The target was a nucleotidyltransferase domain-containing protein from Eubacteriales, possibly a single domain of it: MEKIIEYIKQKYNPLSIILYGSYANGTNNLNSDFDALVISYDHEQFHDTSFVNDIQLDVFVYPASYFDGEFDCNNFIQIFDGKIIVDNEERGKTLQMKVLSYLQNRPQKQKQKWMQMSIGASRCLHE

The starting design was a 63-residue minibinder: QIERLLAEGRREYYRKRRELNDELAELLLNAPPEDWRDIKENYYRAKRALRRELREAERRLRQ

Predicted structure:
């Protein structure tokens, strides 16, 4: 894991690194993907699926500016209980809390009566 | 030809990944916290299978 973190630090100039999946909870094995969300100071949005240290990456990289505007929290649900291993300026913590708030504010489905609700509560807003 | 098929495959992968995220959000909202571990494990298993399918399909197209 440390070699992959160093790879990410050198390549993406991260503000934050948020682990999720098996590497976050210690249940990883030789066939596990390395799942992470990286908030970068300046790197373009990118999906890194390389092999590093014989481990398959599934790493999503976003520039910090992406999260300053409106964005779809649905794309980030997986970090709701992620392990934040790097967090400059609390940008990772801020995003994780927005995802948690999004989950709490989603309309609960009741049978068929509420399935037609389709409005703004599905969006993750800055503050 | 091949480029178009590769692009279609990636678009389908991202569409299915979005559906998994929608399902995760719904299951978490409707389940007690003690069930969250199983819900997450199923989500990651499905996501990994979806990624594997994409890589396999891309490999075949590039042969």
């Amino acid at each position: 894991m440390e070699k992959i973190i160093e790879y990410i630090k050198q390549k993406y100039n991260p503000l934050s690194i948020i682990l999720y999946g098996s590497y976050a909870n210690g249940t990883n094995n030789l066939n596990s993907d390395f799942d992470a969300l990286v908030i970068s100071y300046d790197h373009e949005q990118f999906h890194d699926t390389s092999f590093v240290n014989d481990i398959q990456l599934d790493v999503f990289v976003y520039p910090a500016s992406y999260f300053d505007g409106e964005f779809d929290c649905n794309n980030f649900i997986q970090i709701f209980d992620g392990k934040i291993i790097v967090d400059n300026e609390e940008r990772g913590k801020t995003l994780q809390m927005k995802v948690l708030s999004y989950l709490q504010n989603r309309p609960q489905k009741q049978k068929q009566k509420w399935m037609q609700m389709s409005i703004g509560a599905s969006r993750c807003l800055h503050e | 030809q091949i480029e178009r098929l590769l692009a279609e495959g990636r678009r389908e992968y991202y569409r299915k990944r979005r559906e998994l995220n929608d399902e995760l959000a719904e299951l978490l909202l409707n389940a007690p916290p003690e069930d969250w571990r199983d819900i997450k494990e199923n989500y990651y298993r499905a996501k990994r299978a979806l990624r594997r399918e994409l890589r396999e399909a891309e490999r075949r197209l590039r042969q």

The site on the target included an acidic patch formed by D33, D35 and D58, near the strand residues H47, Q56 and F60. It also took in Y20, G21 and S22, a largely helical stretch from N74 to F80 flanked by D72 and D81, and the helical L100 and L103, followed by a loop from R106 to K109.

All structures, and the effect of every sequence change, were computed rather than measured. Each mutant was made from the best design so far, the current lead, and compared with it. The first lead was the two-helix starting design, which could not be placed reliably on the target.

## Mutant 1

A25→L and L29→H altered helix 1, where neither original residue had assignable contacts. Relative to the current lead, the mutant was predicted to bind about the same. Its placement remained uncertain, and the mutations were dropped.

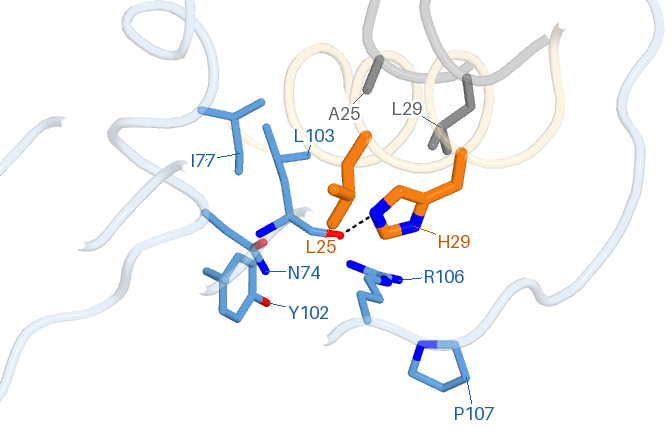
A25→L and L29→H near target I77, L103 and R106, with old side chains gray, new ones orange and target residues blue. Here and below, any dashes link polar atoms that lie close in one sampled model; the text goes by what most predictions agree on, which may be fewer bonds.

## Mutant 2

L28→Q and L29→Q made polar two helix 1 leucines whose partners were unknown. This binder was expected to bind more weakly than the current lead. It too lacked a reliable placement, so contacts could not explain the decline, and it was set aside.

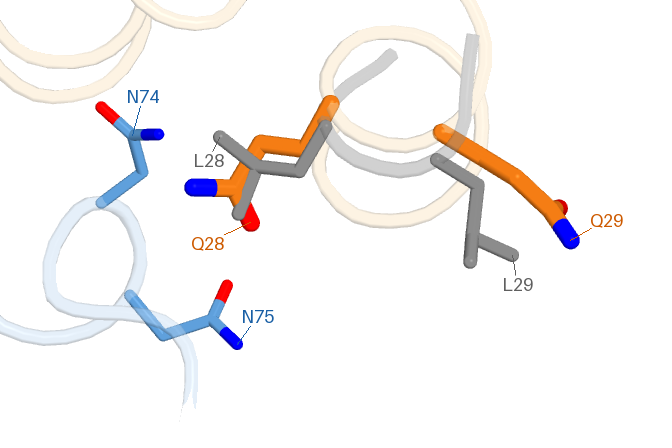
L28→Q and L29→Q near target N74 and N75, with the old binder laid onto the new pose.

## Mutant 3

D22→N removed a charge from helix 1, and K40→R changed a basic residue in helix 2; neither had defined contacts. The pair was predicted to benefit binding and gave the new lead. A credible pose emerged, with binder N22 hydrogen-bonded to target N74, and binder R40 lying against target F80 in a salt bridge with D81. Arginine's flat, charged tip plausibly suited these adjacent aromatic and acidic residues, though either mutation could have been responsible.

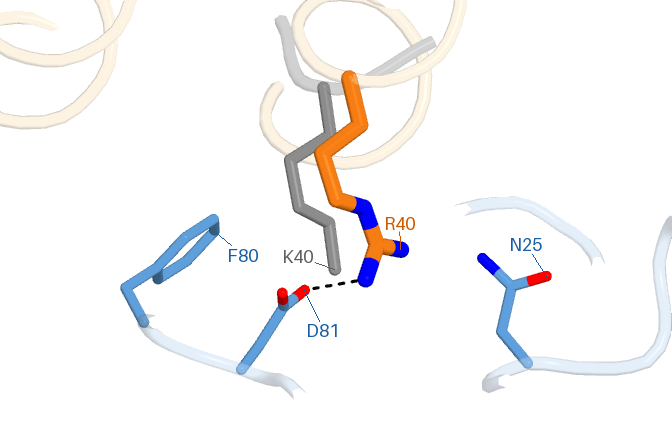
K40→R beside target F80 and D81.

## Mutant 4

N21→L replaced a residue hydrogen-bonded to target Q78 and the backbone of N74 and N75, while L29→Q replaced one resting on target L103 and R106. Modelled binding improved, and both were carried forward. Binder L21 packed against its predecessor's partners, and Q29 hydrogen-bonded to target R106 and the backbone of L103 and R106. Leucine may have buried more surface, while glutamine satisfied exposed backbone groups at a helix end.

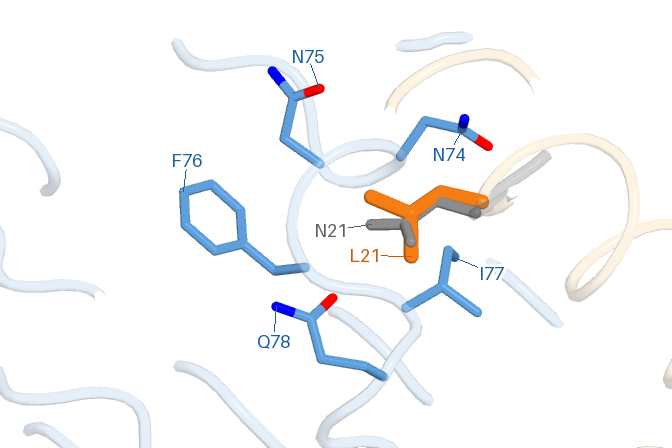
N21→L beside target N74, N75 and Q78.

## Mutant 5

R17→F removed an arginine that touched target F60 and bonded to the N75 backbone. L21→I reshaped the leucine on target N74, N75 and Q78. Predicted binding fell sharply from that of the current lead, which stayed. No dependable pose remained. Losing arginine's polar reach, or branching position 21 close to the backbone, may have spoiled the fit.

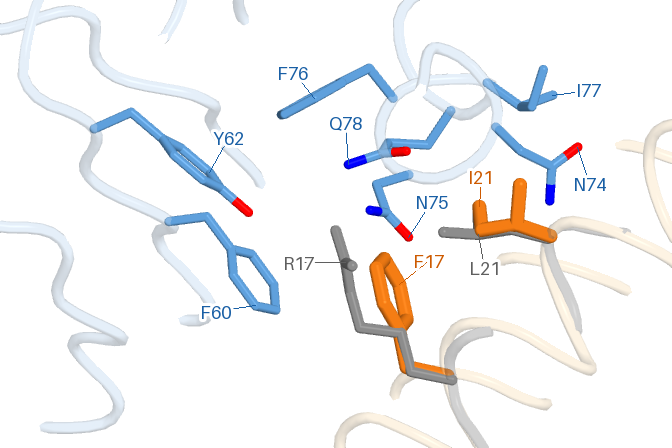
R17→F and L21→I near target F60, N75 and Q78, with the mutant laid onto the earlier pose.

## Mutant 6

E26→D shortened an acid that grazed target R106 and K109. Y44→D removed a tyrosine that lay on target Y20 and G21 and bonded to the G21 backbone. The computed consequence was a large gain in binding, and the mutant became the lead. Binder D26 formed a salt bridge with target R106, whereas D44 only brushed G21 and S22. Binder Y14 and L24 gained packing on target H47 and F80, respectively. The shorter acid may have been better positioned, or losing the bulky ring may have let the helices settle.

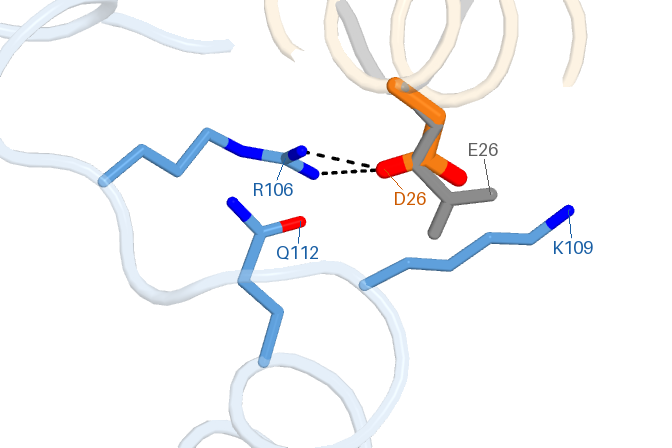
E26→D beside target R106 and K109.

## Mutant 7

D44→A changed a residue in slight contact with target G21 and S22, and K47→P removed salt bridges to target D33, D35 and D58. Against the current lead, the mutant was predicted to bind far worse and was discarded. Neither new residue held a steady contact, and binder Y43 left target Q78. Proline, which cannot donate a backbone hydrogen bond, probably disturbed helix 2.

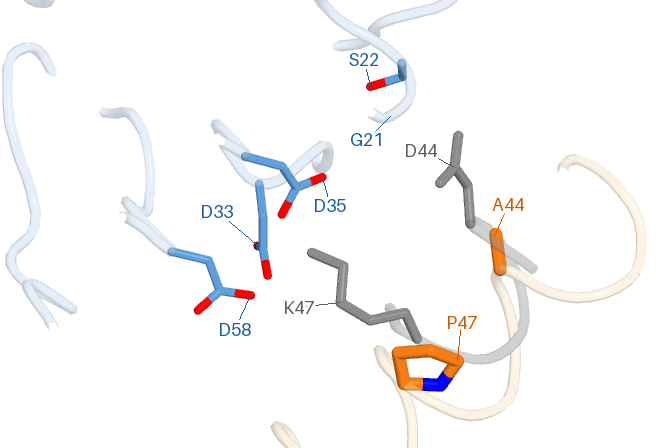
D44→A and K47→P near target G21, S22, D33, D35 and D58.

## Mutant 8

Y13→G removed a ring packed on target H47, and A25→L enlarged a residue lying against target I77 and R106. This binder was expected to bind much more weakly than the current lead and was not kept. It could no longer be placed with confidence. Glycine may have loosened helix 1, or leucine may have crowded a space suited to alanine.

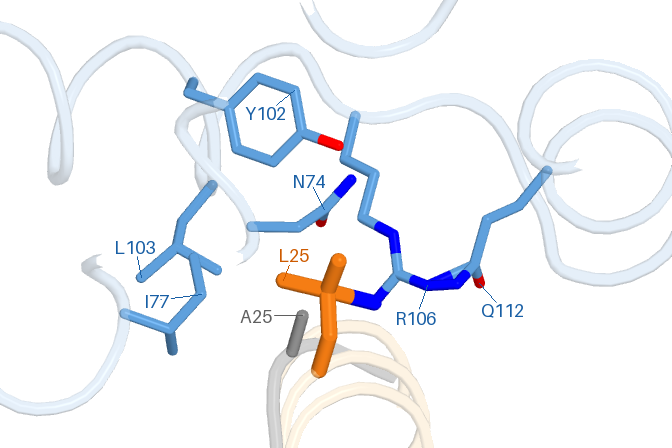
A25→L near target I77, L103 and R106.

## Mutant 9

N22→L replaced a residue now only skimming target N74 and R106, and K47→R replaced the lysine paired with the target's acidic patch. The pair was predicted to be about neutral for binding, so the lead stood. Binder L22 packed on target N74, while R47 kept bridges to target D35 and D58 but not D33. Small gains and losses may have cancelled.

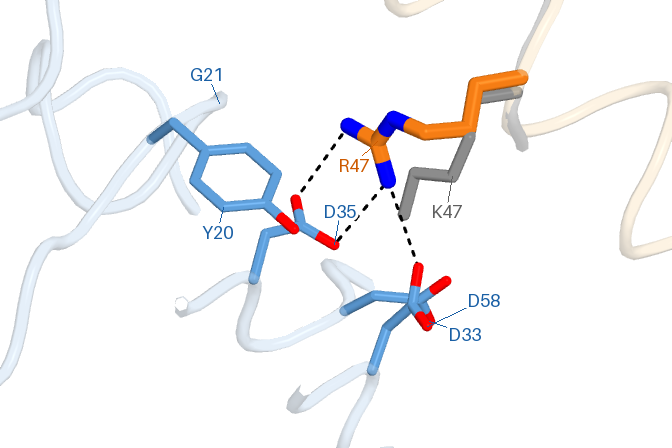
K47→R beside target D33, D35 and D58.

## Mutant 10

N22→L was tried again, with A46→S at a position lacking steady contacts, and R51→K. Binder R51 had bridged target D33 and D58, packed on T49 and D58, and bonded to the L57 backbone. Computed binding improved, and all three entered the lead. Binder L22 again packed on target N74, and S46 stayed clear of the target. Binder K51 kept the bridge to target D33 and bonded to Q56, while binder R17 gained a bridge to target D58 and K47 lost its bridge to D33. The smaller lysine may have allowed better sharing of the acids, but no mutation was isolated.

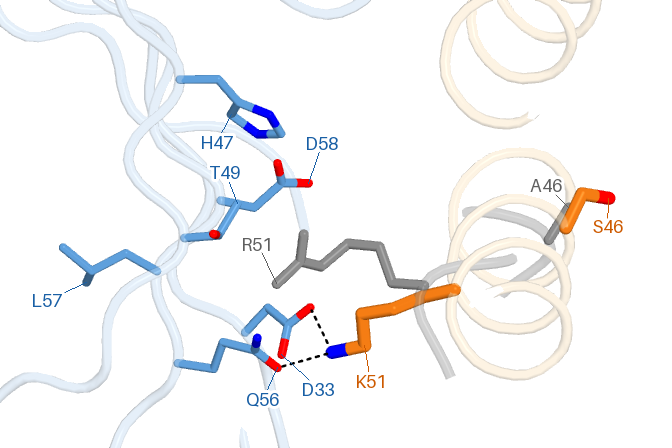
R51→K and A46→S, with target D33, Q56 and D58.

## Mutant 11

R17→F removed contacts with target D58 and F60, and L24→V shortened a residue on target I77 and F80. R40→H replaced an arginine that packed on target Y20, G21 and F80, bonded to the Q78 backbone and bridged D81. Predicted binding dropped steeply, leaving the lead unchanged. The binder had no reliable pose, plausibly because two salt bridges and some hydrophobic reach were removed together.

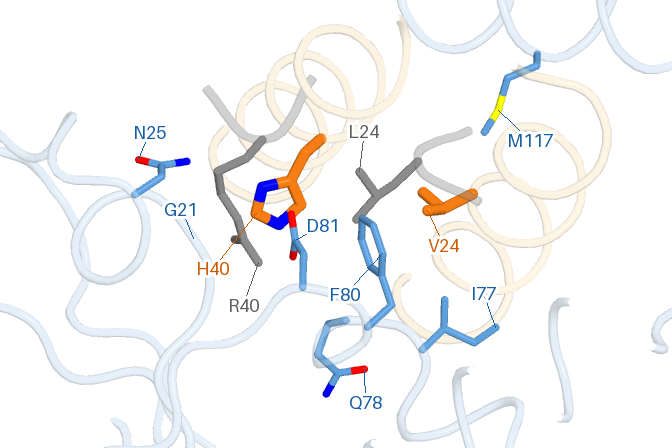
R40→H and L24→V near target I77, F80 and D81.

## Mutant 12

Y14→L removed a hydrogen bond to target H47, L22→K replaced the leucine on target N74, and R40→K reverted the arginine beside target F80 and D81. The modelled result was a large loss of binding, and the mutant was dropped. In a shifted pose, binder L14 still touched target H47, but K22 had no steady partner. Binder K40 kept target F80 and D81 but lost Y20, G21 and Q78, suggesting that charge alone did not reproduce arginine's contacts.

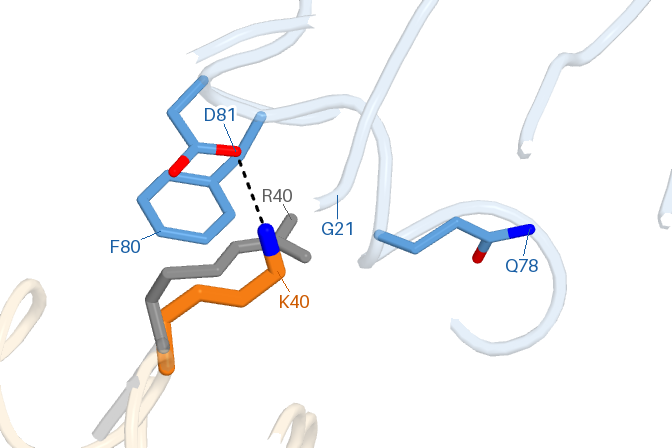
R40→K near target Q78, F80 and D81, with the old binder laid onto the new pose.

## Mutant 13

R37→G removed a marginal contact with target T27, and K51→E reversed the charge of the lysine bound to target D33 and Q56. Relative to the current lead, which was retained, predicted binding was worse. Binder G37 made no steady contact, E51 sat close to target D33 and D58, and binder R17 lost its bridge to D58. Repulsion between acids was a likely cause, although glycine may also have weakened helix 2.

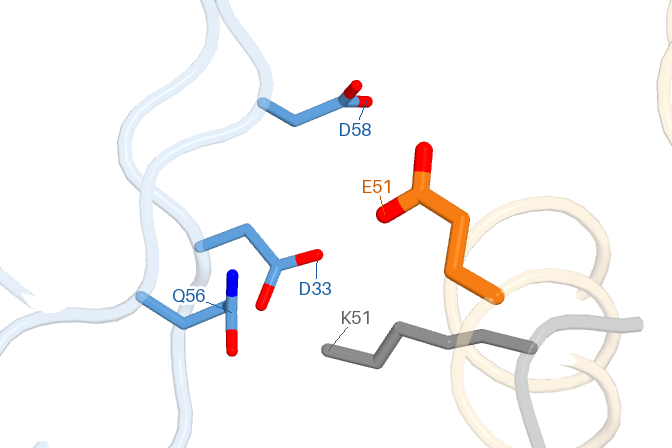
K51→E beside target D33, Q56 and D58.

## Mutant 14

R17→A truncated the arginine on target D58 and F60, and Q29→V replaced the glutamine bonded to target L103 and R106. This binder was expected to bind far more weakly than the current lead and was rejected. The pose moved, binder A17 had no steady partner, and V29 merely packed on target L103. Neither side chain could form hydrogen bonds, which probably loosened helix 1 at both places.

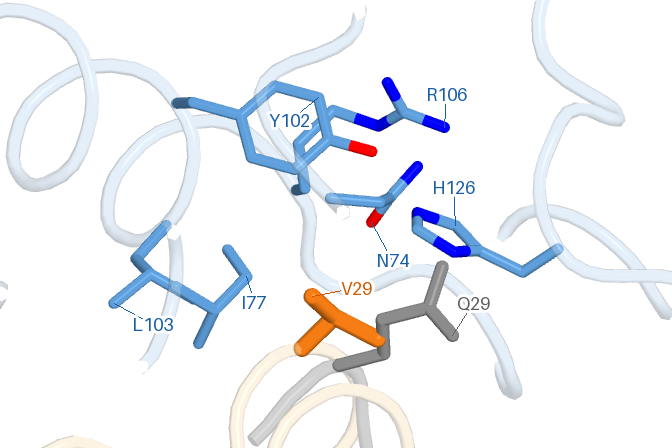
Q29→V near target L103 and R106, with the old binder laid onto the new pose.

## Mutant 15

N30→S changed a residue that grazed target Q108, and R40→Y replaced the arginine reaching from target Y20 to D81. The pair was predicted to be detrimental to binding and was not adopted. Binder S30 had no steady contact, and Y40 touched only target G21. Binder L24, W36 and Y43 lost packing, and binder D44 came near the like-charged target D35. An uncharged ring apparently could not hold this region as arginine had.

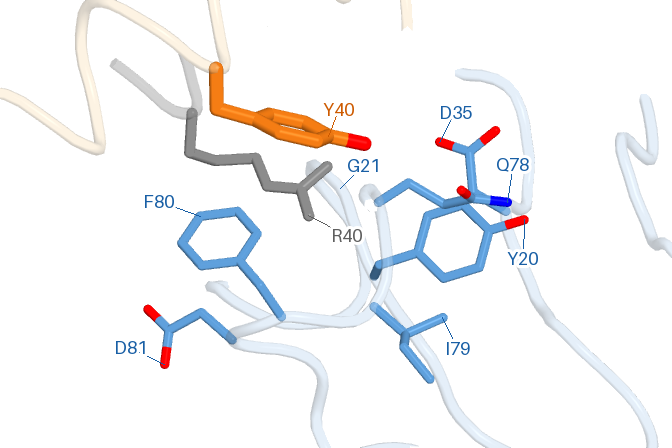
R40→Y near target G21, F80 and D81.

## Mutant 16

Q29→R lengthened the residue bonded to target L103 and R106, and W36→E replaced a tryptophan packed on target F80 and L100. Modelled binding was severely impaired, so the lead stayed. The binder took a different pose, with R29 bonded to the backbone of target L103 and Q104, and E36 making no steady contact. An acid was probably a poor substitute for a large ring on this hydrophobic surface.

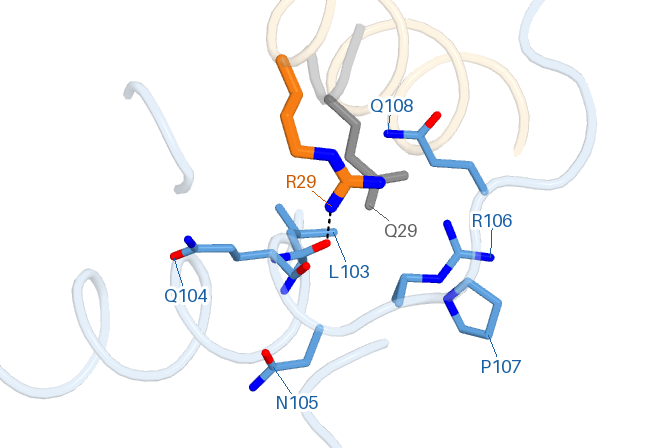
Q29→R beside target L103, Q104 and Q108.

## Mutant 17

R37→M and D44→N neutralized residues in light contact with the target, the first at T27 and the second at G21 and S22. Predicted binding moved below that of the current lead, and neither was kept. Binder M37 had no steady partner, N44 packed on target G21, and salt bridges around the acidic patch rearranged. These contacts did not clearly explain the decline.

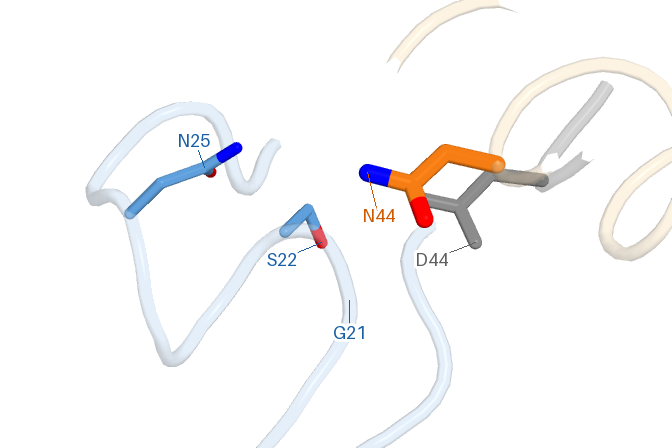
D44→N beside target G21 and S22.

## Mutant 18

L21→V shortened the leucine on target N75 and Q78, and R37→Y put a ring in place of the arginine near target T27. The computed effect was a large loss of binding, and the lead was unchanged. The pose shifted, with binder V21 on target I77, Q78 and F80, and Y37 on T27. Binder R17, R18 and L22 lost contacts with target F60, D72 and N74, respectively. Like isoleucine, valine branches near the backbone and may have seated helix 1 poorly.

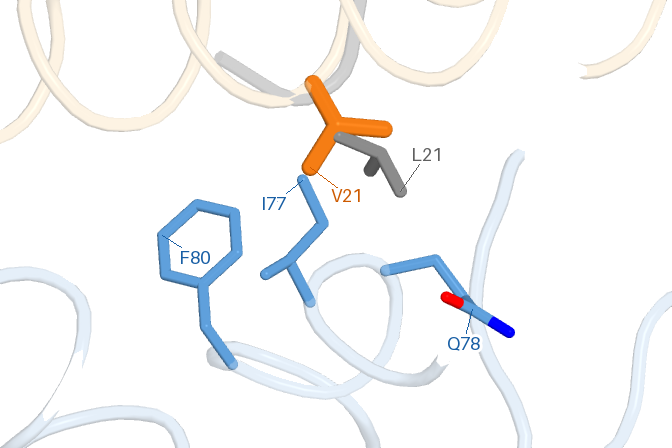
L21→V near target I77, Q78 and F80, with the old binder laid onto the new pose.

## Mutant 19

Q29→R again replaced the glutamine on target L103 and R106, this time with K47→M, which removed bridges to target D35 and D58. The mutant was predicted to bind about the same as the current lead, which remained. In a shifted pose, binder R29 bonded to the backbone of target Y102 and N105 and packed on Y102, L103 and P107, while M47 had no steady contact. Either the lysine was dispensable or the arginine compensated. This tolerance pointed to W36→E in mutant 16, and to proline rather than lost charge in mutant 7, as the likelier sources of harm.

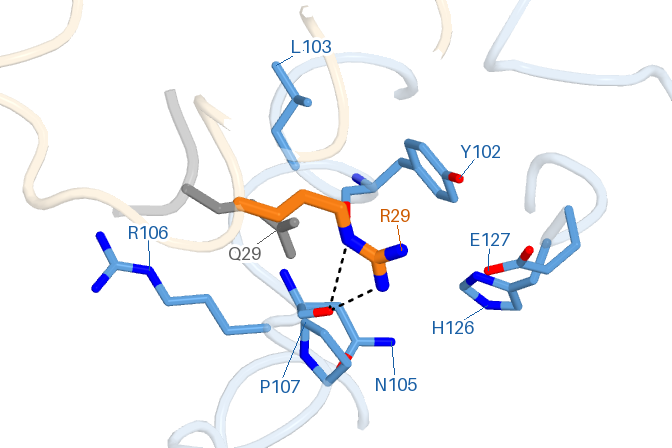
Q29→R beside target Y102, L103, N105 and P107.

## The final design and the target's preferences

The best design overall was mutant 10: QIERLLAEGRREYYRKRRELLLELADLLQNAPPEDWRDIRENYDRSKRALKRELREAERRLRQ

It carried N21→L, D22→L, E26→D, L29→Q, K40→R, Y44→D, A46→S and R51→K. It had a confident modelled interface and was predicted to bind far better than the starting design.

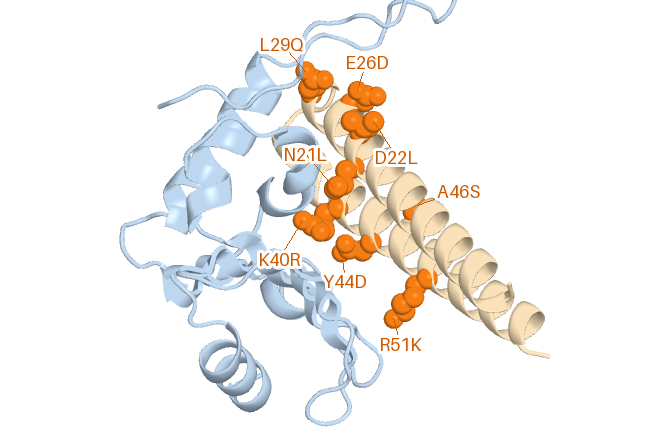
The final complex, with the target pale blue, the binder pale orange and side chains that differ from the start as orange spheres.

Because mutations always came in groups, preferences at single positions remained inferences. The predictions favored a hydrophobic center, with binder L21 and L22 on target N74, N75 and Q78, binder L24, L28 and W36 around target F80, and a small A25 against target I77. Beside this center they favored arginine at binder position 40, able to pack on target F80, bond to the Q78 backbone and pair with D81.

Toward the target's acids, the predictions favored basic binder residues: R17 at D58, R18 at D72 and K51 at D33, with position 47 more tolerant. Binder Y14 bonded to target H47 nearby. At the target's R106 loop, they favored aspartate at binder position 26 and a side chain able to bond to backbone, glutamine or perhaps arginine, at 29.

The predictions disfavored mutants with proline or glycine in the binder's helices, acids at 36 or 51, valine or isoleucine at 21, or any tested replacement of R17 or R40. Every mutant that replaced binder R37 also fared worse, although its slight contact offered no explanation.